# Nanobody design against translation initiation factor IF-1

The target is translation initiation factor IF-1 from the Terrabacteria group.

Target sequence: MSATEERELEGTVVEVLPKAMFRVRLSKGGEVFAHVSGDVKSLITRVLPGDRVRLELSPYHPGRGRIVTVVSRQSTS

Starting nanobody, numbered sequentially along the chain: QVQLVESGGGLVQAGGSLRLSCTASGYGFSDYSLAWYRQAPGKERELVAAIIGNGVTLYADSVKGRFTISRDNTKNTVSLQMDSLKPEDTAVYYCNALRLNTSLGEIEHFWGQGTQVTVSS

The predicted pose of the binder on its target:
């Protein structure tokens, strides 16, 4: 039994950090540092504060995750 | 800074239950995410459970369905309810608080001293 809790969550990017790191506020509360998955790096090279993302949390390092997709973008800016 | 003190460890028979508690002193408890780790003799410390902010919980596969993490911001406590205990759960259990340091891009960790849990067969 490997997944009784979803580790894929939605959040909002609140800050772009150096080295392609992102601070993401989770919709269910809390914040994590996230990086972009290598498989989807080209899809989110233009991630901006306010973008909604789906991410997977690390099962080993609480407070860390990886962005797996952009769910929606701010429509005006 | 936050300081953490664990309690509630002890000796219990397999199949039994224990509740660990960790009390924080200092300011800003509600700003921390909280976790429990454990370390058995001869093994590396491993994550058992975490609560990110006030919402998302994570559990190691080995404890899912048996352990429950919770927090009480009015008492500055985090707890680990451990049910259906097995001898393999024997370890020193450590309370951990963590927060993001955005200036350094790092996660800061603060640790308690640990409490021994021994599950006899």
């Amino acid at each position: 039994m490997s997944a009784t809790e979803e580790r894929e969550l939605e959040g909002t990017v609140v800050e772009v950090l150096p080295k392609a790191m992102f601070r993401v506020r989770l919709s269910k509360g809390g914040e994590v540092f996230a990086h972009v998955s290598g498989d989807v790096k080209s899809l989110i090279t233009r991630v901006l504060p306010g973008d909604r993302v789906r991410l997977e949390l690390s099962p080993y390092h609480p407070g860390r995750g990886r962005i797996v997709t952009v769910v929606s973008r701010q429509s005006t800016s | 800074q936050v300081q953490l003190v664990e309690s509630g460890g002890g000796l219990v028979q397999a199949g039994g239950s224990l509740r660990l508690s960790c009390t924080a002193s200092g300011y800003g408890f509600s700003d921390y995410s909280l976790a429990w780790y454990r370390q058995a003799p001869g093994k590396e410390r491993e994550l058992v459970a975490a609560i990110i902010g006030n919402g998302v919980t994570l559990y190691a596969d080995s404890v899912k369905g048996r352990f429950t993490i919770s927090r009480d911001n009015t008492k500055n406590t985090v707890s680990l309810q451990m049910d259906s205990l097995k001898p393999e759960d024997t370890a020193v259990y450590y309370c951990n608080a963590l927060r993001l340091n955005t200036s350094l891009g790092e996660i800061e960790h603060f640790w308690g001293q640990g409490t021994q849990v021994t599950v006899s067969s």

All structures and binding outcomes described here are computed predictions, not measurements.

## Step 1: tyrosine 59 to phenylalanine, leucine 98 to phenylalanine

The binder's Tyr59, in CDR2, has no steady target contact, while Leu98, in CDR3, rests on target Pro62. The pair is predicted to strengthen binding and becomes the parent sequence.

Phe59 remains unengaged, and Phe98 stays on Pro62. Binder Leu58 also reaches that proline, while Ile52 leaves it for target Val32. Aromatic rings often pack well on proline, although neither replacement can be credited alone.

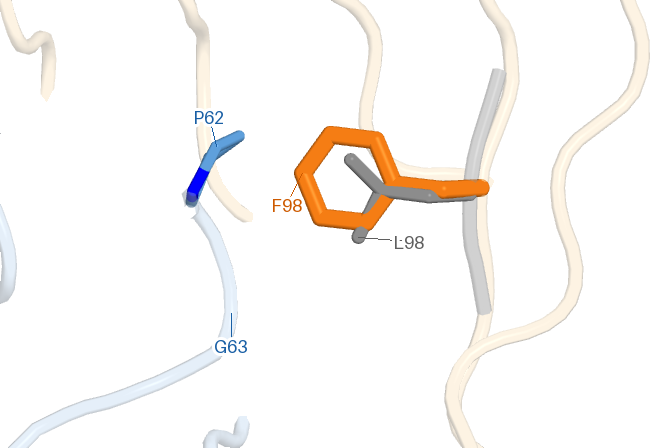
Leucine 98 to phenylalanine near target Pro62 and Gly63, with the old side chain gray, the new one orange and target residues blue. Each close-up shows one of several predicted models, with close polar atoms joined by dashes; the description keeps to bonds found in a majority of the models.

## Step 2: leucine 100 to phenylalanine

Leu100, in CDR3, lies against target Arg23, Glu31, Val32 and Phe33. The variant is predicted to bind far worse and is dropped.

Phe100 keeps Arg23 and Phe33 and reaches Leu17, but loses Glu31 and Val32. The larger, flat ring probably cannot settle where the branched leucine sits.

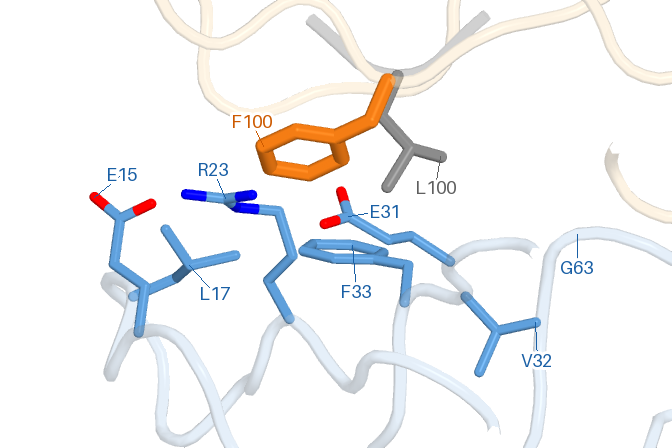
Leucine 100 to phenylalanine, with target Leu17, Arg23 and Glu31 to Phe33.

## Step 3: leucine 100 to asparagine, asparagine 101 to aspartate

Leu100 covers the Arg23 and Glu31 to Phe33 patch of the target, and its neighbor Asn101 grazes Phe33. Together, the replacements are predicted to be damaging.

Asn100 hydrogen-bonds to target Arg23 and Gly63 but packs only on Phe33, and Asp101 hardly engages. The new polar bonds may not repay the lost nonpolar contact.

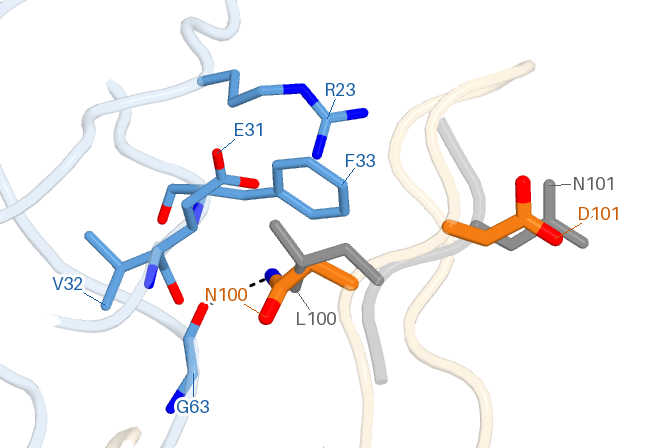
Leucine 100 to asparagine and asparagine 101 to aspartate, with target Arg23, Phe33 and Gly63.

## Step 4: glycine 55 to tryptophan, glycine 105 to methionine

Gly55, in CDR2, skims target Lys28, and Gly105, in CDR3, skims Met21, Phe33 and Arg64. This design scores above the parent sequence and replaces it.

Met105 lies on target Pro18 and Met21, whereas Trp55 only brushes Lys28. Covering this nonpolar patch with a flexible side chain is a plausible source of the gain, though the replacements are not tested separately.

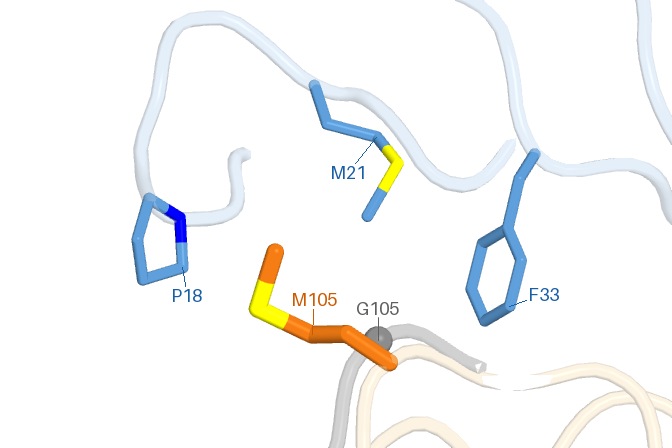
Glycine 105 to methionine, with target Pro18, Met21 and Phe33.

## Step 5: asparagine 101 to valine, threonine 102 to glutamate

In CDR3, Asn101 grazes target Phe33 and Thr102 packs against it. The combination is predicted to weaken binding and is discarded.

Val101 remains marginal. Glu102 leaves Phe33 and forms a salt bridge with target Arg23, but also sits near Glu31. Repulsion from that acid may offset the attraction.

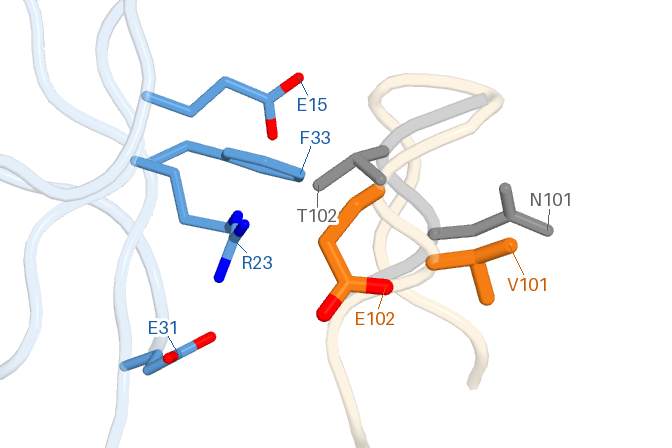
Threonine 102 to glutamate and asparagine 101 to valine, with target Arg23, Glu31 and Phe33.

## Step 6: asparagine 101 to phenylalanine, methionine 105 to tyrosine

Asn101 has only its faint contact with target Phe33, while Met105 covers Pro18 and Met21. The result scores below the parent sequence.

Phe101 finds no steady partner, and Tyr105 trades both methionine contacts for target Leu17. A rigid ring may follow this surface less well than methionine does.

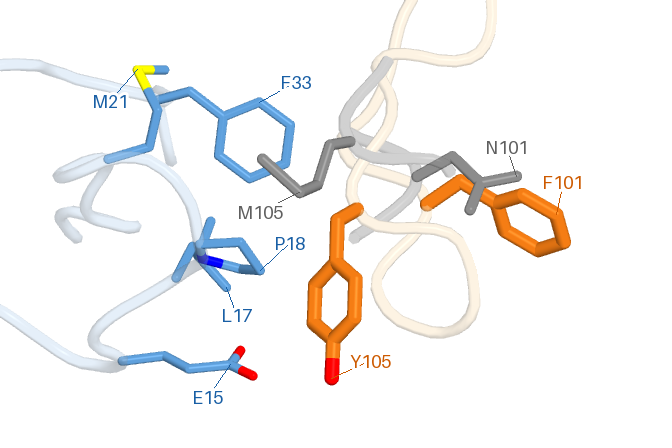
Methionine 105 to tyrosine and asparagine 101 to phenylalanine, with target Leu17, Pro18 and Met21.

## Step 7: alanine 50 to glycine, leucine 58 to tyrosine

Both CDR2 residues touch target Pro62, and Leu58 also meets target Leu57. These replacements are predicted to be strongly deleterious.

Neither new residue holds Pro62. Tyr58 instead lies against target Arg7 and Pro59, hydrogen-bonding to the latter's backbone. Uncovering Pro62 is a likely cost, but the share of each replacement is unknown.

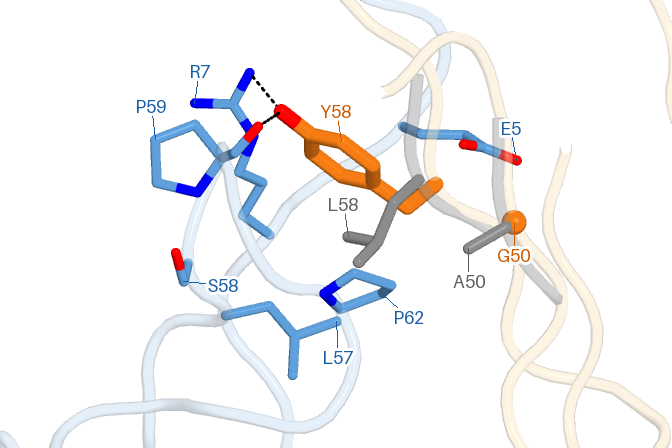
Leucine 58 to tyrosine and alanine 50 to glycine, with target Arg7, Leu57, Pro59 and Pro62.

## Step 8: tryptophan 55 to aspartate, leucine 100 to alanine

Trp55 lightly touches target Lys28, and Leu100 spans Arg23 and Glu31 to Phe33. The variant is predicted to bind much worse.

The model cannot place this binder reliably, so no new contacts can be read. Alanine could leave the leucine's site underfilled, but Asp55 may also contribute.

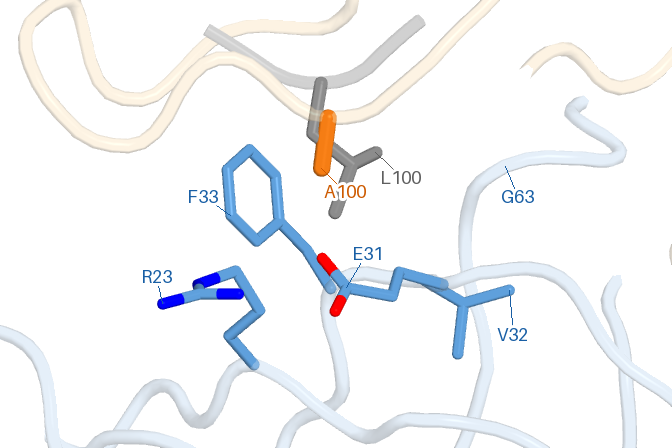
Leucine 100 to alanine, with target Arg23, Glu31 to Phe33 and Gly63.

## Step 9: threonine 57 to tyrosine

Thr57, in CDR2, has no consistent contact with the target. The replacement is predicted to be beneficial and joins the parent sequence.

Tyr57 packs on target Ala3 and forms a backbone-to-backbone hydrogen bond with Glu6. Binder Phe59 now rests on target Glu5 and makes a backbone hydrogen bond to it, and framework Tyr37 reaches Pro62. The gain probably comes from securing the target's N-terminal segment alongside CDR2.

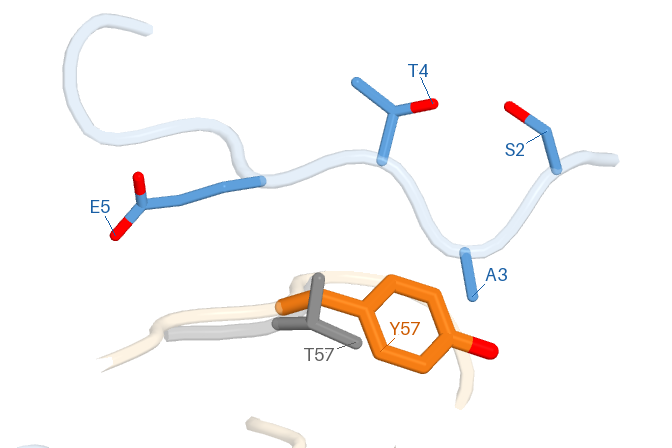
Threonine 57 to tyrosine, with target Ser2 to Glu5.

## Step 10: tyrosine 57 to threonine, phenylalanine 59 to tyrosine

Tyr57 holds target Ala3 and Glu6, while Phe59 packs on Glu5 and makes backbone hydrogen bonds to Glu5 and Arg7. Restoring both starting residues is predicted to weaken binding.

Thr57 only grazes Glu6, and Tyr59 has no steady contact. This supports the idea that holding the N-terminal segment matters, without isolating the effect of the hydroxyl at 59.

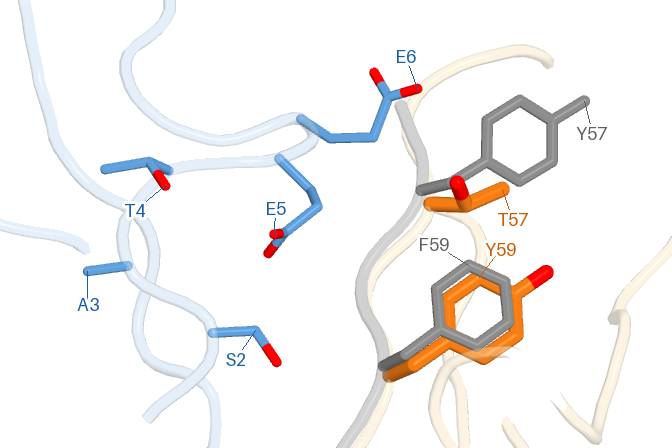
Phenylalanine 59 to tyrosine and tyrosine 57 to threonine, with target Ser2 to Glu6.

## Step 11: tyrosine 57 to arginine

Tyr57 provides the packing on target Ala3 and the backbone bond with Glu6. Arginine is predicted to be neutral, and the parent sequence keeps tyrosine.

Arg57 preserves both interactions. An aromatic ring therefore seems unnecessary, provided the side chain can lie against Ala3 while the backbones stay paired.

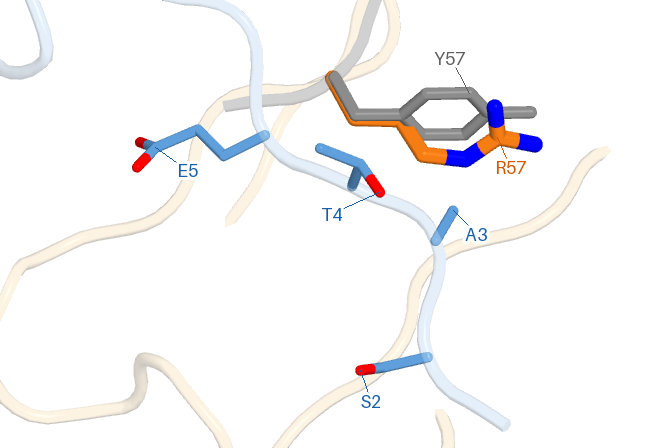
Tyrosine 57 to arginine, with target Ser2 to Glu5.

## Step 12: phenylalanine 98 to tyrosine, leucine 100 to glutamine

Phe98 sits on target Pro62, and Leu100 on Arg23 and Glu31 to Phe33. The design scores far below the parent sequence.

Tyr98 retains Pro62. Gln100 keeps Glu31 to Phe33 and hydrogen-bonds to the backbones of target Glu31 and Gly63, but loses Arg23. Binder Ile52 also leaves target Gly30 and Val32. Burying a polar amide may be costly, although the added hydroxyl could matter too.

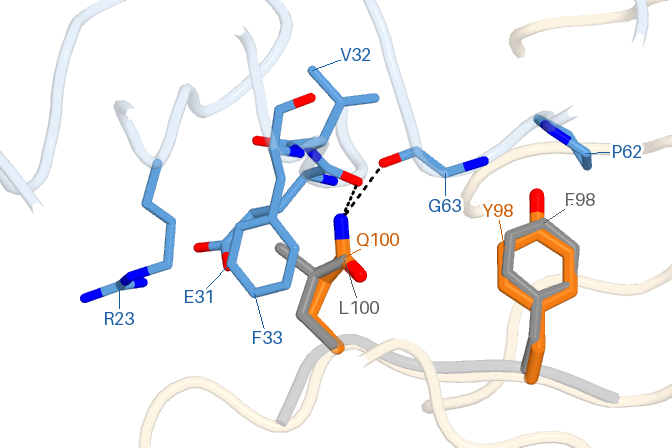
Leucine 100 to glutamine and phenylalanine 98 to tyrosine, with target Glu31 to Phe33, Pro62 and Gly63.

## Step 13: leucine 100 to proline

Leu100 again starts against target Arg23, Glu31, Val32 and Phe33. Proline is predicted to be damaging.

Pro100 keeps Glu31 and Phe33 but misses Arg23 and Val32, although binder Thr102 gains a hydrogen bond to Arg23. Together with the phenylalanine result, this suggests that the site needs leucine's shape as well as its nonpolar character.

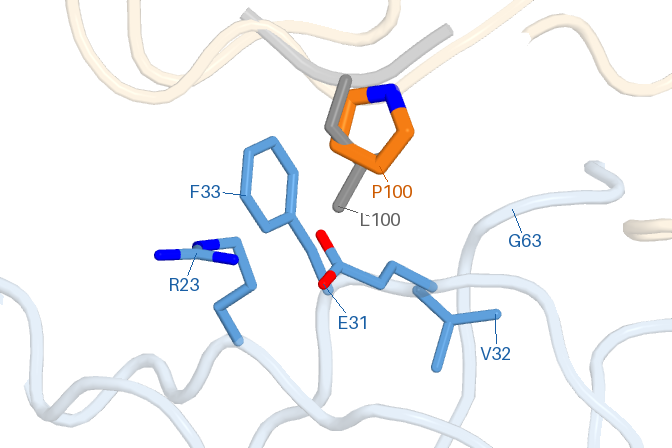
Leucine 100 to proline, with target Arg23 and Glu31 to Phe33.

## Step 14: alanine 50 to valine, tyrosine 57 to glutamine

Ala50 touches target Pro62, and Tyr57 engages Ala3 and Glu6. The pair is predicted to weaken binding substantially.

Val50 still meets Pro62, but binder Leu58 no longer does. Gln57 merely brushes target Thr4 to Glu6, and binder Phe59 loses its bond to Arg7. Valine may crowd the proline site, glutamine may hold the N-terminal segment poorly, or both.

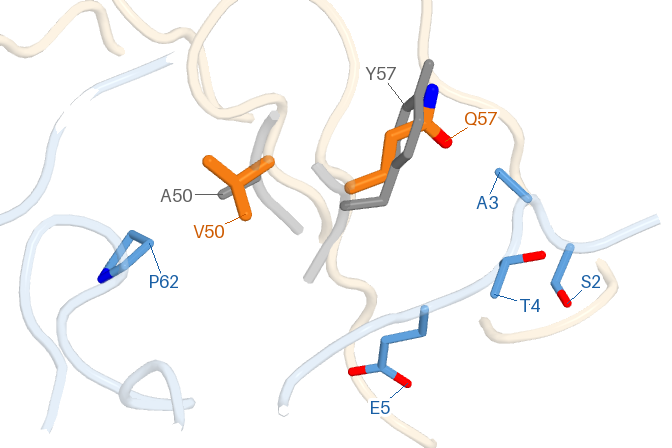
Tyrosine 57 to glutamine and alanine 50 to valine, with target Ser2 to Glu5 and Pro62.

## Step 15: phenylalanine 59 to asparagine, phenylalanine 98 to histidine

Phe59 engages target Glu5 and Arg7, while Phe98 covers Pro62. This variant is predicted to bind worse.

His98 keeps Pro62 and adds packing and a hydrogen bond at target Gly63. Asn59 retains only the backbone bond to Arg7, and framework Lys64 loses its salt bridge with target Glu5. Releasing Glu5 may outweigh the new contacts.

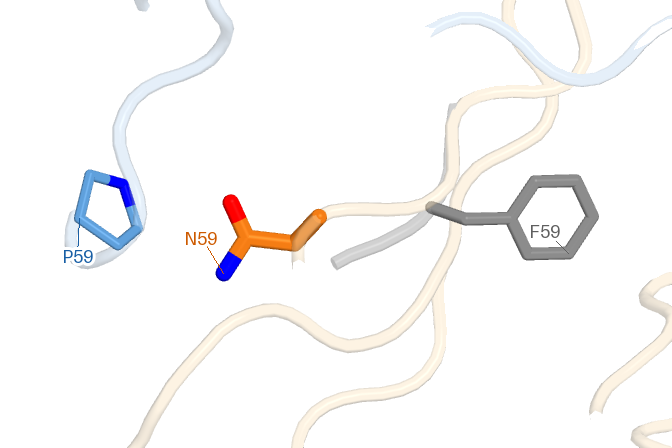
Phenylalanine 59 to asparagine near target Pro59, with the old binder laid onto the new pose.

## Step 16: phenylalanine 59 to lysine

Phe59 lies on target Glu5, with backbone bonds to Glu5 and Arg7. Lysine is predicted to be deleterious.

Despite its opposite charge, Lys59 only grazes Glu5, and binder Tyr57 loses its backbone bond with Glu6. The phenyl ring probably supports the backbone pairing in a way that a flexible, charged chain does not.

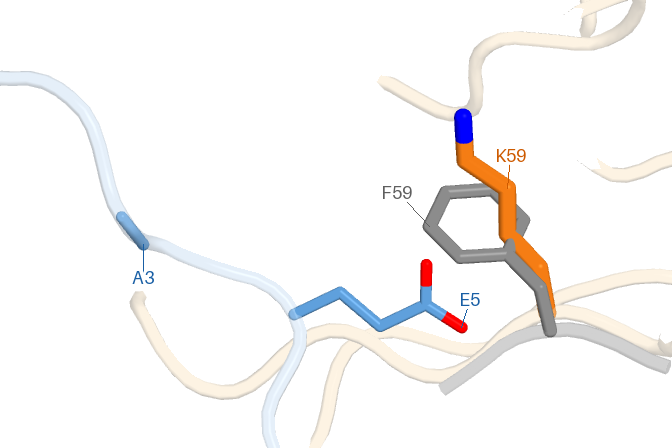
Phenylalanine 59 to lysine, with target Ala3 and Glu5.

## Step 17: isoleucine 107 to glutamine

Ile107, in CDR3, packs against target Phe33, Gly63 and Arg64. The replacement scores below the parent sequence.

Gln107 hydrogen-bonds to the backbones of target Glu31 and Gly63, but gives up Phe33 and Arg64. Nonpolar packing appears more valuable here than the added bonds.

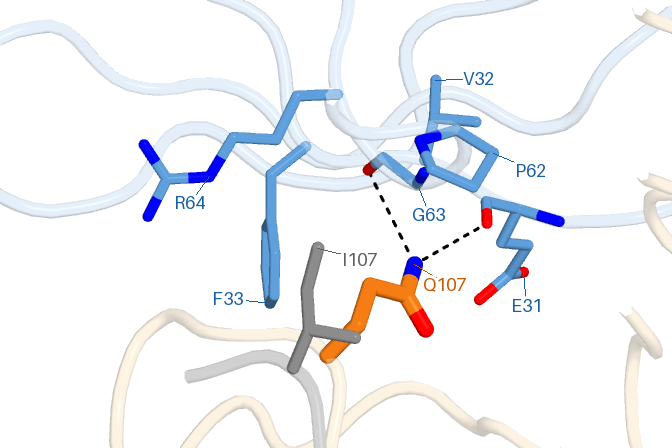
Isoleucine 107 to glutamine, with target Glu31, Phe33, Gly63 and Arg64.

## The final design

The best design comes from step 9 and carries Trp55, Tyr57, Phe59, Phe98 and Met105. It is predicted to bind far better than the starting nanobody, with a confidently modelled interface.

Final sequence: QVQLVESGGGLVQAGGSLRLSCTASGYGFSDYSLAWYRQAPGKERELVAAIIGNWVYLFADSVKGRFTISRDNTKNTVSLQMDSLKPEDTAVYYCNAFRLNTSLMEIEHFWGQGTQVTVSS

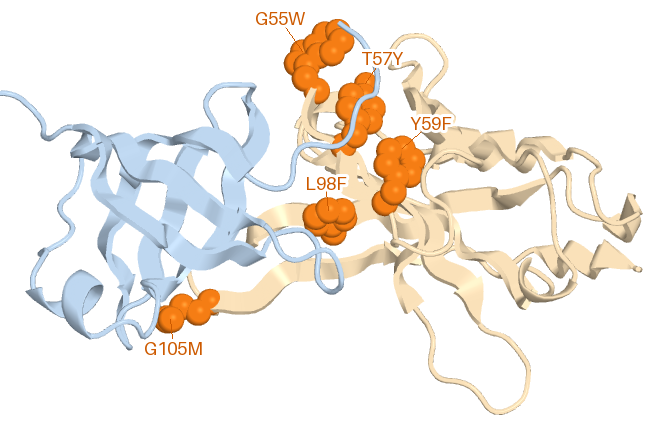
The final complex, with the target pale blue, the binder pale orange and side chains that differ from the start as orange spheres.

## What the target wants from a binder

The predictions favor close nonpolar packing around target Phe33 and Pro62. Near Phe33, binder position 100 prefers leucine to every alternative tried, and 107 prefers isoleucine to glutamine. Pro62 is enclosed by binder Tyr37, Leu47, Ala50, Leu58 and Phe98, with a small methyl group apparently suiting position 50. Flexible Met105 extends the coverage to target Pro18 and Met21, though evidence for 50, 58, 98 and 105 comes only from paired replacements.

The models also favor holding the target's N-terminal segment through backbone hydrogen bonds, supported by tyrosine or arginine at binder position 57 and phenylalanine at 59. Framework Asp61 and Lys64 add salt bridges to target Arg7 and Glu5, respectively.

The predictions argue against a bulky ring or proline at 100, lysine at 59, and probably an acid near target Glu31. Above all, they disfavor trading well-fitted nonpolar contacts for new hydrogen bonds or salt bridges.